The target is a PAS domain S-box-containing protein from Jannaschia.

Target sequence: MTHAQIGDGGSAGFTPRLPGTAIDAVARSTARIGLVDRDGLIATFSKRLSRDLGFDSPDDLRGLSFASLWHPADRAAVEHAFTKALRGCTQGADVDMSYVHGVERPAHVTFAPGTVGGAVLMTFDWTGPDAA

Starting binder sequence: MLDAEFDRLIRAGARSAGEDARRAVRLVLRYGARLRREGAELSDPRVRALRQLRAVPRASRAFRRAVESVLEDFERQ

Folding the sequences together gives this model.
């Protein structure tokens, strides 16, 4: 028998809602993507997306509600898109990531049903002058 | 109950300008995420300490909004 808990010694950081392989695939992706569970909690942001947002690790935001990334004025749109994705429909929203960046950084964020039931995949497309 | 990372948050928030303000926002978000991963409830002293960040003098608007954003998830109980 392995130790029952995987992920670390405390087990508090392990969340069995999503398979570890799905989380790892997103975390290692070179695309600007994030995985969110059915409760709206961030499972991981890819290394590329994490760095774009100024974080060091795909795990830095794990456990935070995805809506916390945006100014309250933008939350209705992203929460609507998230809800549509939970129901199987891909939906996008045009938002500004200035809440995290501190300066204007417009993006189109797409919420799509994940390949794992109850998961939602976020895809970020930077749309402003610094889209590169 | 508070740790060195939280003390850094308080200091960064109090002096927020430019890149320091952006760093402080990221620290708030990362700390909030950590507390959520650890299962902290609204009554946890560390969540209560986060609430005290609402009162940090001269904190940037972005810092204050980040604090509110993180706290909303704890306060939805």

All structures and binding effects described here were predicted by computation, and none were measured.

Round 1 changed the binder's R to T at position 65 and D to L at position 73, and computed binding went down. In the parent sequence, these helix 4 residues had made hydrogen bonds to the target: R65 to H71 and Y99, and D73 to S68 and the backbone of S65. Threonine has far less reach than arginine, and leucine's side chain cannot hydrogen-bond. Either loss may have mattered, but the variant could not be placed reliably on the target.

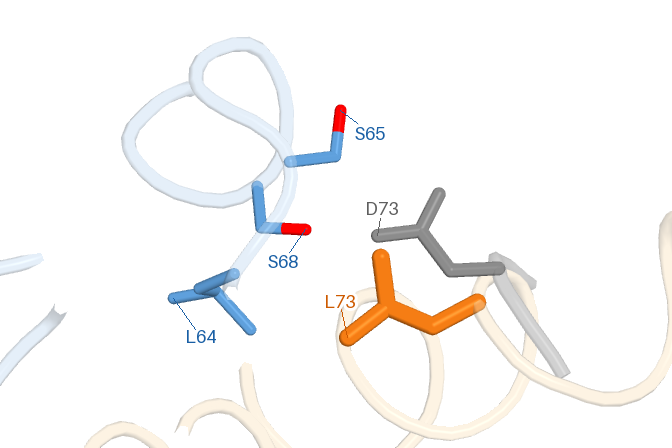
D to L at position 73, with the variant laid onto the earlier pose near target L64, S65 and S68 (old side chain gray, new one orange, target residues blue). Dashes in these pictures mark polar contacts in a single prediction; only those that persist from model to model count as bonds in the text.

Round 2 paired R to M at position 30 with S to H at position 69, and the result was far inferior by the score. R30, on helix 2, had formed a salt bridge with target D60, which neutral methionine cannot do. The binder's small S69 had hydrogen-bonded to target S68 and R75, where a ring might not fit. No dependable complex emerged to test either explanation.

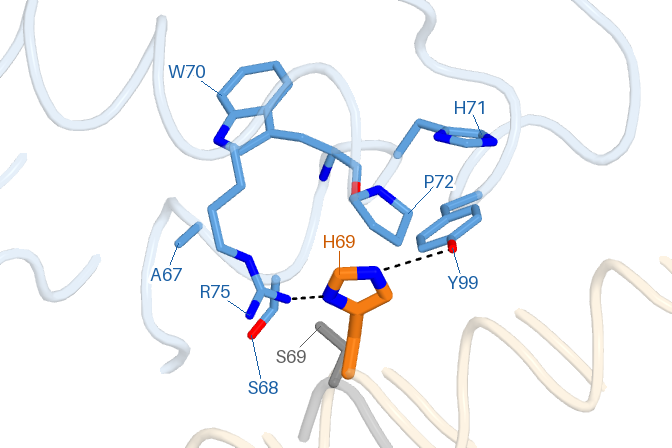
S to H at position 69, with target S68, R75 and Y99 among the residues drawn.

In round 3, L to W at position 29 sent computed binding sharply up. Leucine, on helix 2, had touched target F55 and V100. Tryptophan kept those partners, reached L64, S68, L69 and Y99, and hydrogen-bonded to the backbone of Y99. The large ring probably filled a mostly hydrophobic hollow that leucine had left partly empty, with its NH available to satisfy a backbone carbonyl. The binder's A33 and D73 also settled against target L64, although a few contacts elsewhere lapsed. This variant became the parent sequence.

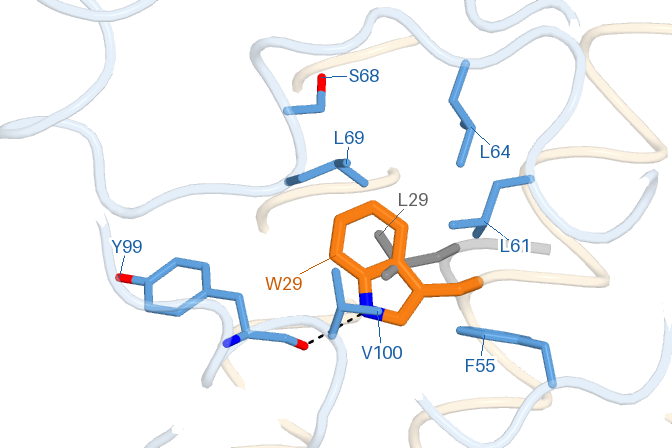
L to W at position 29, among target F55, L61, L64, S68, L69, Y99 and V100.

Round 4 introduced I to Y at position 10 and R to L at position 36, a combination predicted to be very damaging. Position 10, on helix 1, had no lasting contact with the target in either form. On helix 2, R36 had only grazed the target, whereas leucine rested against its L64. Meanwhile, the binder's D73 lost its packing against target L64 and S68. A new hydrophobic contact was thus no guarantee of improvement, and the tyrosine may also have disturbed the binder's own fold.

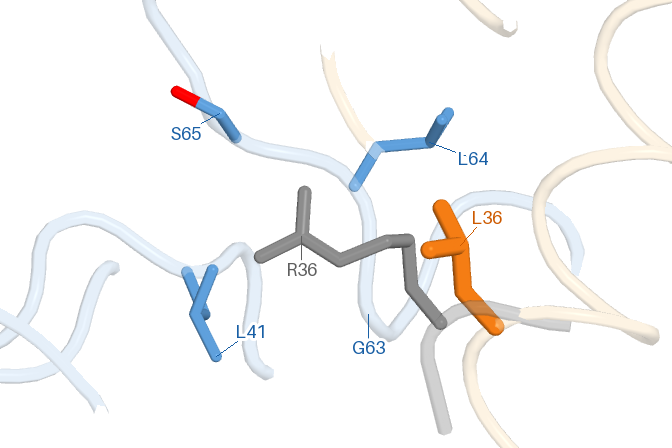
R to L at position 36, beside target L41, G63, L64 and S65.

With D to E at position 7 and D to N at position 73, the round 5 variant was more likely to bind, by the model. Position 7 stayed clear of the target. Like aspartate, N73 lay against target L64 and hydrogen-bonded to S68 and the backbone of S65, though it packed less against S68. The binder's R76 also lost a hydrogen bond to that serine. A neutral amide may be easier than a charge to shield from water beside a leucine, but this round alone could not apportion credit. Both mutations were carried forward.

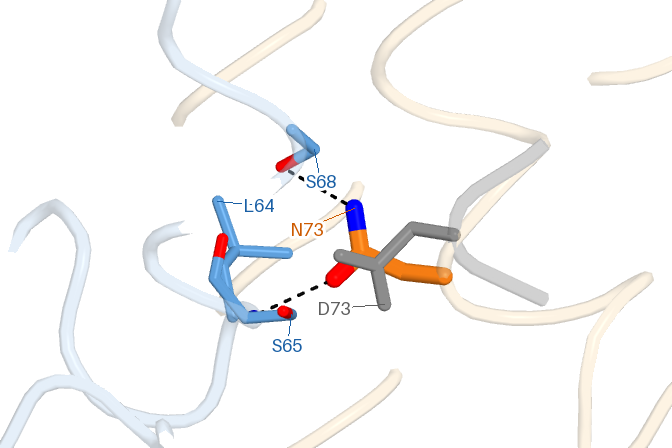
D to N at position 73, near target L64, S65 and S68.

Round 6 tried S to D at position 43, which was predicted to be tolerated, with essentially no change. Neither residue in this binder loop engaged the target, so the added charge presumably had little to act on. The parent sequence stayed as it was.

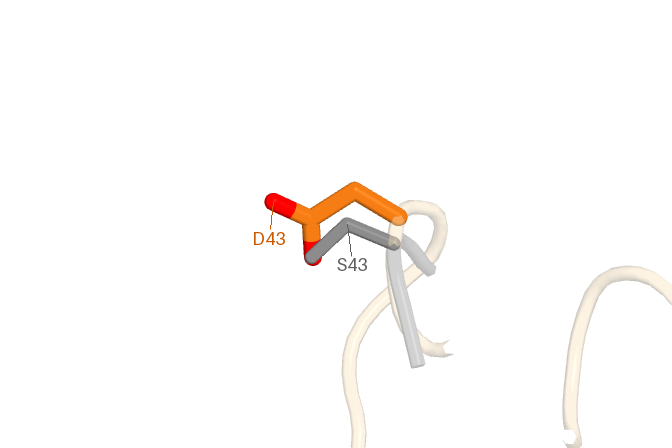
S to D at position 43, with no target residue close enough to draw.

Round 7 combined R to K at position 34 with V to I at position 56, and proved superior by the score. Both were conservative mutations, the first on helix 2 and the second in a loop, and neither position held a steady contact before or after. The only interface change was that the binder's R22 left target V103, so the contacts did not explain the gain. Both mutations joined the parent sequence.

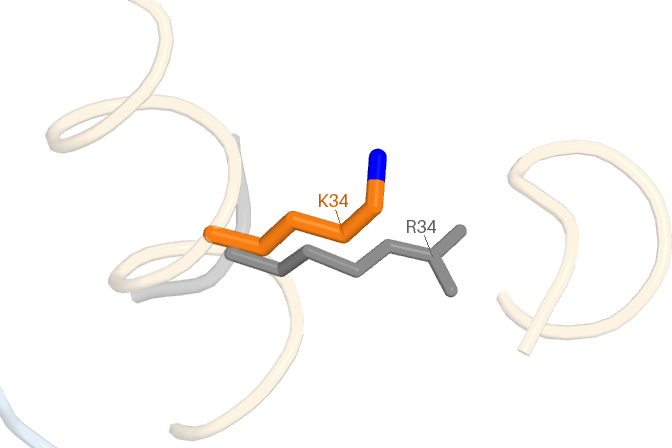
R to K at position 34, with no target residue within drawing distance.

Round 8 made the mutation N to D at position 73, and computed binding fell. Aspartate kept the hydrogen bonds to target S65 and S68 and regained packing against S68. Elsewhere, the binder's R22 and R76 recovered contacts, while its V25 lost target G102 and its W29 lost target L61. Because this reversal stood alone, it supported the idea that asparagine had contributed in round 5, perhaps by making the same bonds without a charge.

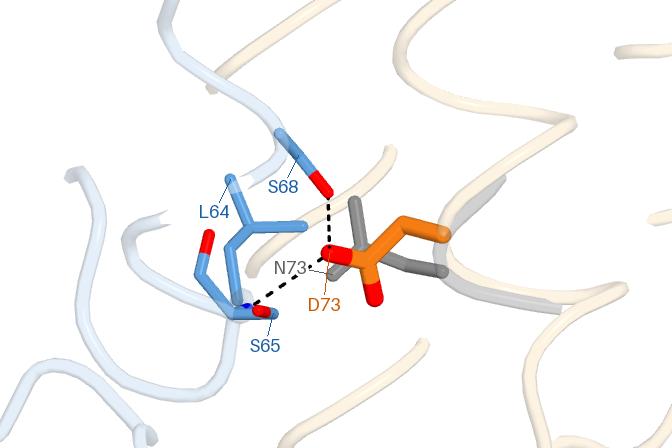
N to D at position 73, alongside target L64, S65 and S68.

In round 9, V to L at position 25 left the design less likely to bind, by the model. Valine, on helix 2, had sat against target G102, while leucine only brushed the stretch from S98 to G102. The binder's R22, W29 and R30 each lost some packing as well. The longer side chain may have nudged the helix away from a close fit.

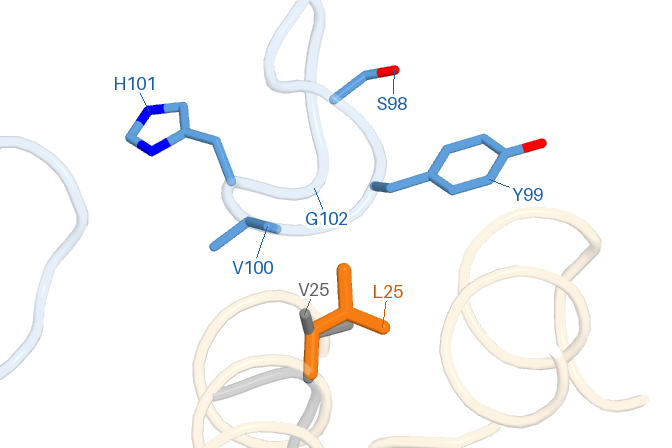
V to L at position 25, facing target S98 through G102.

Round 10 brought E to N at position 38 and G to Y at position 39, and computed binding dropped steeply. Neither original residue had steadily touched the target, and the variant's position on it was too uncertain to interpret. G39 lay in the loop just after helix 2. Glycine can adopt backbone angles that are difficult for tyrosine, so a disrupted turn was one possible cause.

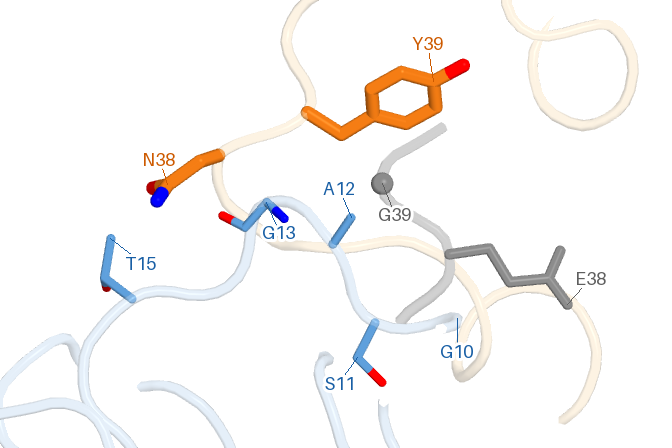
E to N at position 38 and G to Y at position 39, laid onto the earlier pose near target G10, S11, A12, G13 and T15.

The mutation in round 11, N to H at position 73, was predicted to be strongly damaging. Histidine preserved the packing on target L64 and the hydrogen bonds to S65 and S68, and it added packing against S65. These contacts offered no clear reason for the decline. The ring may have been too bulky to make the same bonds with good geometry.

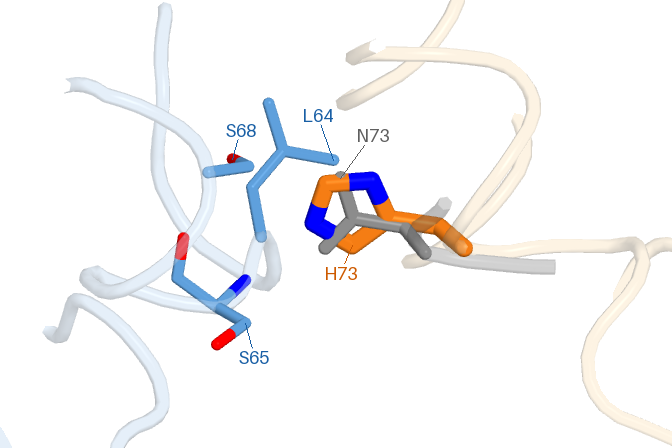
N to H at position 73, next to target L64, S65 and S68.

Round 12 changed R to E at position 26 and W to R at position 29, giving a variant much less likely to bind, by the model. R26 had lain against target G54 and F55 and hydrogen-bonded to the backbone of G54. Glutamate cannot donate such a bond, and arginine at position 29 would bring a charge into the hydrophobic patch that tryptophan had covered. Both were plausible causes, but no trustworthy arrangement of the complex was found.

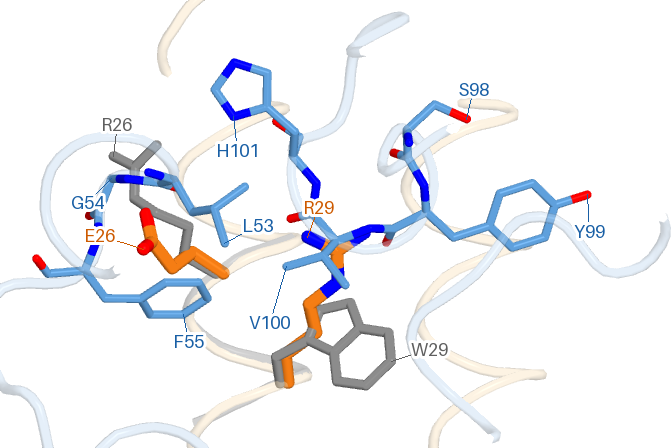
R to E at position 26 and W to R at position 29, laid onto the earlier pose near target G54, F55, Y99 and V100.

For round 13, the mutations were R to H at position 22 and A to L at position 66, and the pair was markedly inferior by the score. Histidine, on helix 2, kept arginine's contact with target G102 and added V103. Position 66, on helix 4, only skimmed target Y99 either way. Farther off, the binder's W29 lost target L61, and its R30 left F55 and switched its salt bridge from D60 to D56. This suggested that helix 2 had shifted, though either mutation could have been responsible.

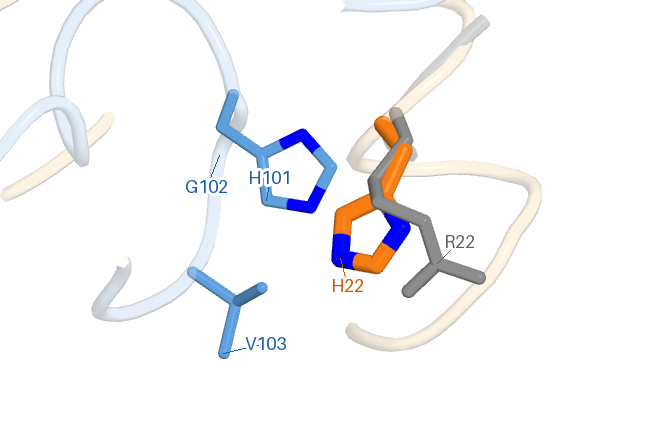
R to H at position 22, near target H101, G102 and V103.

Round 14 joined R to K at position 22 with A to L at position 33, and computed binding went far down. R22 had rested on target G102, and A33 had fitted against target L61 and L64. Lysine kept the charge, whereas leucine added considerable bulk in what was probably a tight space. Crowding was a reasonable suspicion, but the model settled on no clear binding arrangement and the mutations were not tested separately.

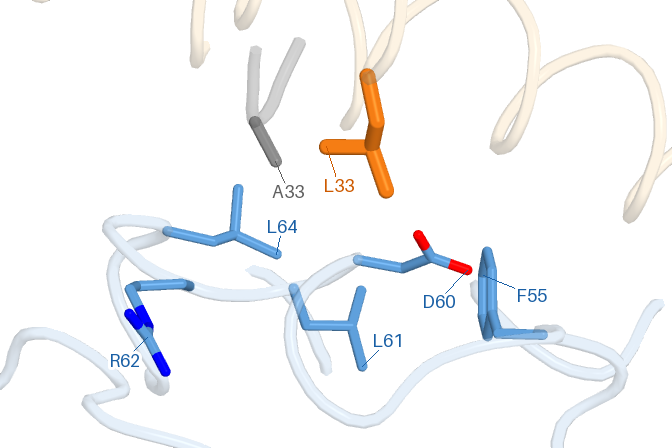
A to L at position 33, beside target F55, D60, L61, R62 and L64.

In round 15, W to M at position 29 together with R to W at position 65 was predicted to be highly damaging. Methionine retained only target L64 and V100 from tryptophan's broad patch and lost the hydrogen bond to Y99. On helix 4, R65 had packed against and hydrogen-bonded to target Y99. Its replacement spread across target S68, L69, W70, P72 and Y99 and bonded to the backbone of W70. The binder's V25 and A62 both lost target G102. Taken with round 3, this suggested that new contacts at position 65 could not replace a ring at position 29.

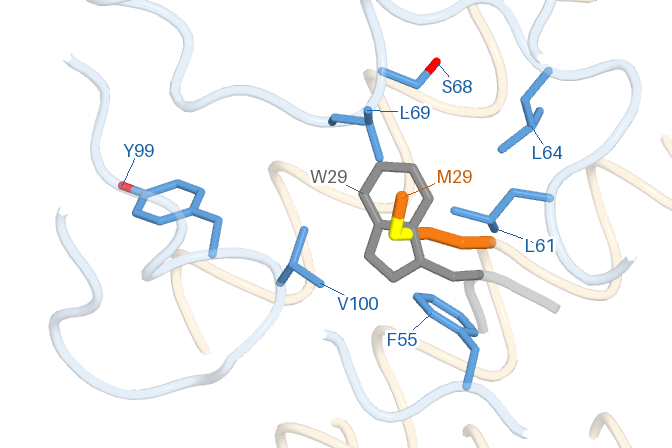
W to M at position 29, among target F55, L61, L64, S68, L69, Y99 and V100.

Round 16 tested R to Y at position 22 and R to K at position 26, and the variant was inferior by the score. Tyrosine gave up the contact with target G102 and barely reached H101. Lysine still lay against target G54 and F55, but its hydrogen bonding moved from the backbone of G54 to those of L53, V100 and H101. Either the looser contact at position 22 or the rearranged bonding could have been the cost.

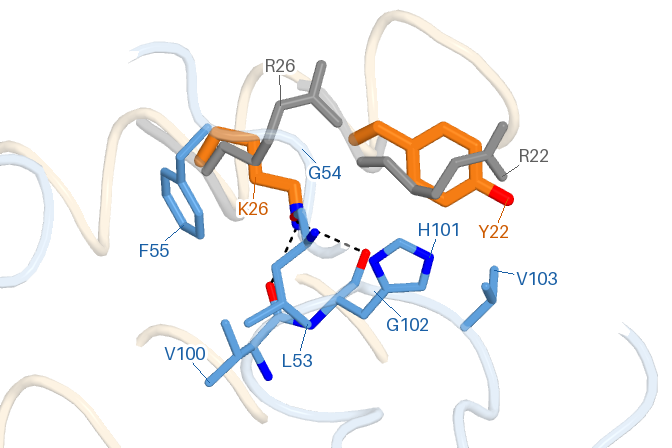
R to Y at position 22 and R to K at position 26, with target L53, G54, F55 and V100 through V103.

Round 17 changed A to V at position 33, making the design far less likely to bind, by the model. Alanine had nestled against target L61 and L64, and with valine no convincing complex was predicted. This lone mutation strengthened the suspicion from round 14 that there was little room beyond a methyl group. Valine's branched side chain is also less favorable in a helix.

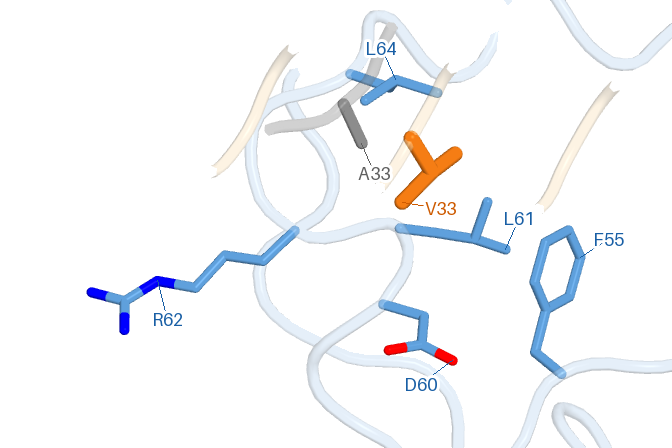
A to V at position 33, near target F55, D60, L61, R62 and L64.

With R to F at position 36 and E to L at position 72, round 18 saw computed binding go down substantially. Phenylalanine packed against target G63 and L64, which arginine had scarcely touched. On helix 4, leucine gave up the salt bridge from E72 to target R75 and made only glancing contact. Losing that charge pair may have hurt, but position 36 was also suspect, since round 4 had likewise put a hydrophobic residue there and fared poorly.

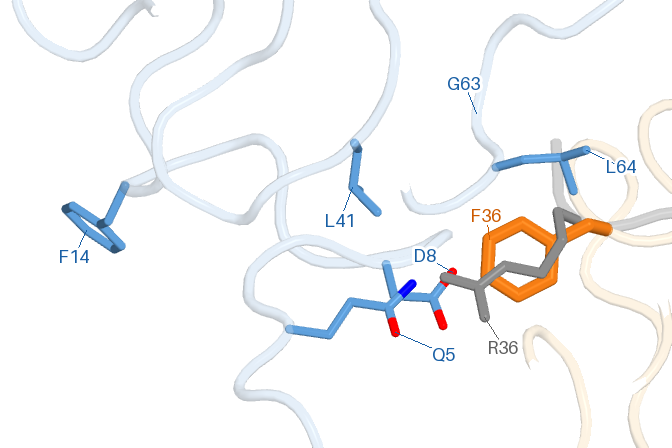
R to F at position 36, with target L41, G63 and L64 among the residues drawn.

The best design was the parent sequence established in round 7, which was far superior to the start by the score and had a confidently predicted interface. It carried D to E at position 7, L to W at position 29, R to K at position 34, V to I at position 56 and D to N at position 73.

Final binder sequence: MLDAEFERLIRAGARSAGEDARRAVRLVWRYGAKLRREGAELSDPRVRALRQLRAIPRASRAFRRAVESVLENFERQ

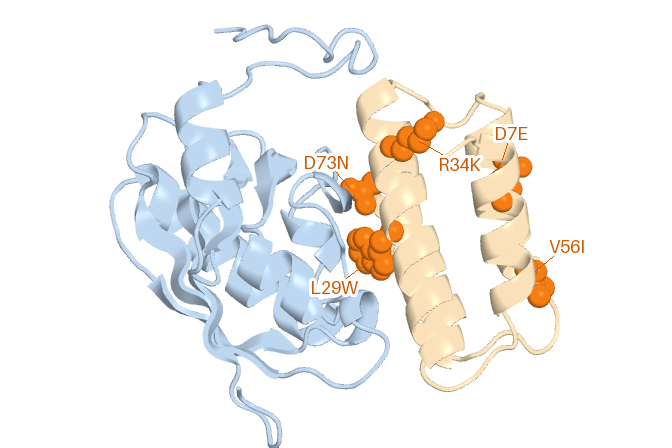
The whole final complex, with the target pale blue, the binder pale orange and the side chains that differ from the start as orange spheres.

The predictions favored a binder that met this target with helices 2 and 4. The clearest preference was for tryptophan at position 29, covering the hydrophobic patch around target F55, L61, L64, L69, Y99 and V100 and bonding to the backbone of Y99. Nearby, compact side chains did best: valine at position 25 against target G102, and alanine at position 33 against target L61 and L64. At position 73, asparagine was preferred to aspartate or histidine for bonding to target S65 and S68.

Around these, the favored design kept R22 against target G102, R26 and R37 bonded to target backbone, R65 on target Y99, and salt bridges from R30 to target D60 and from E72 to target R75. Their individual importance was less certain, since R37 was never mutated and the others were changed only in pairs. The predictions argued against extra bulk at positions 25, 33 and 73 and, more tentatively, against replacing W29 or trading charged residues at the edge of the interface for hydrophobic ones.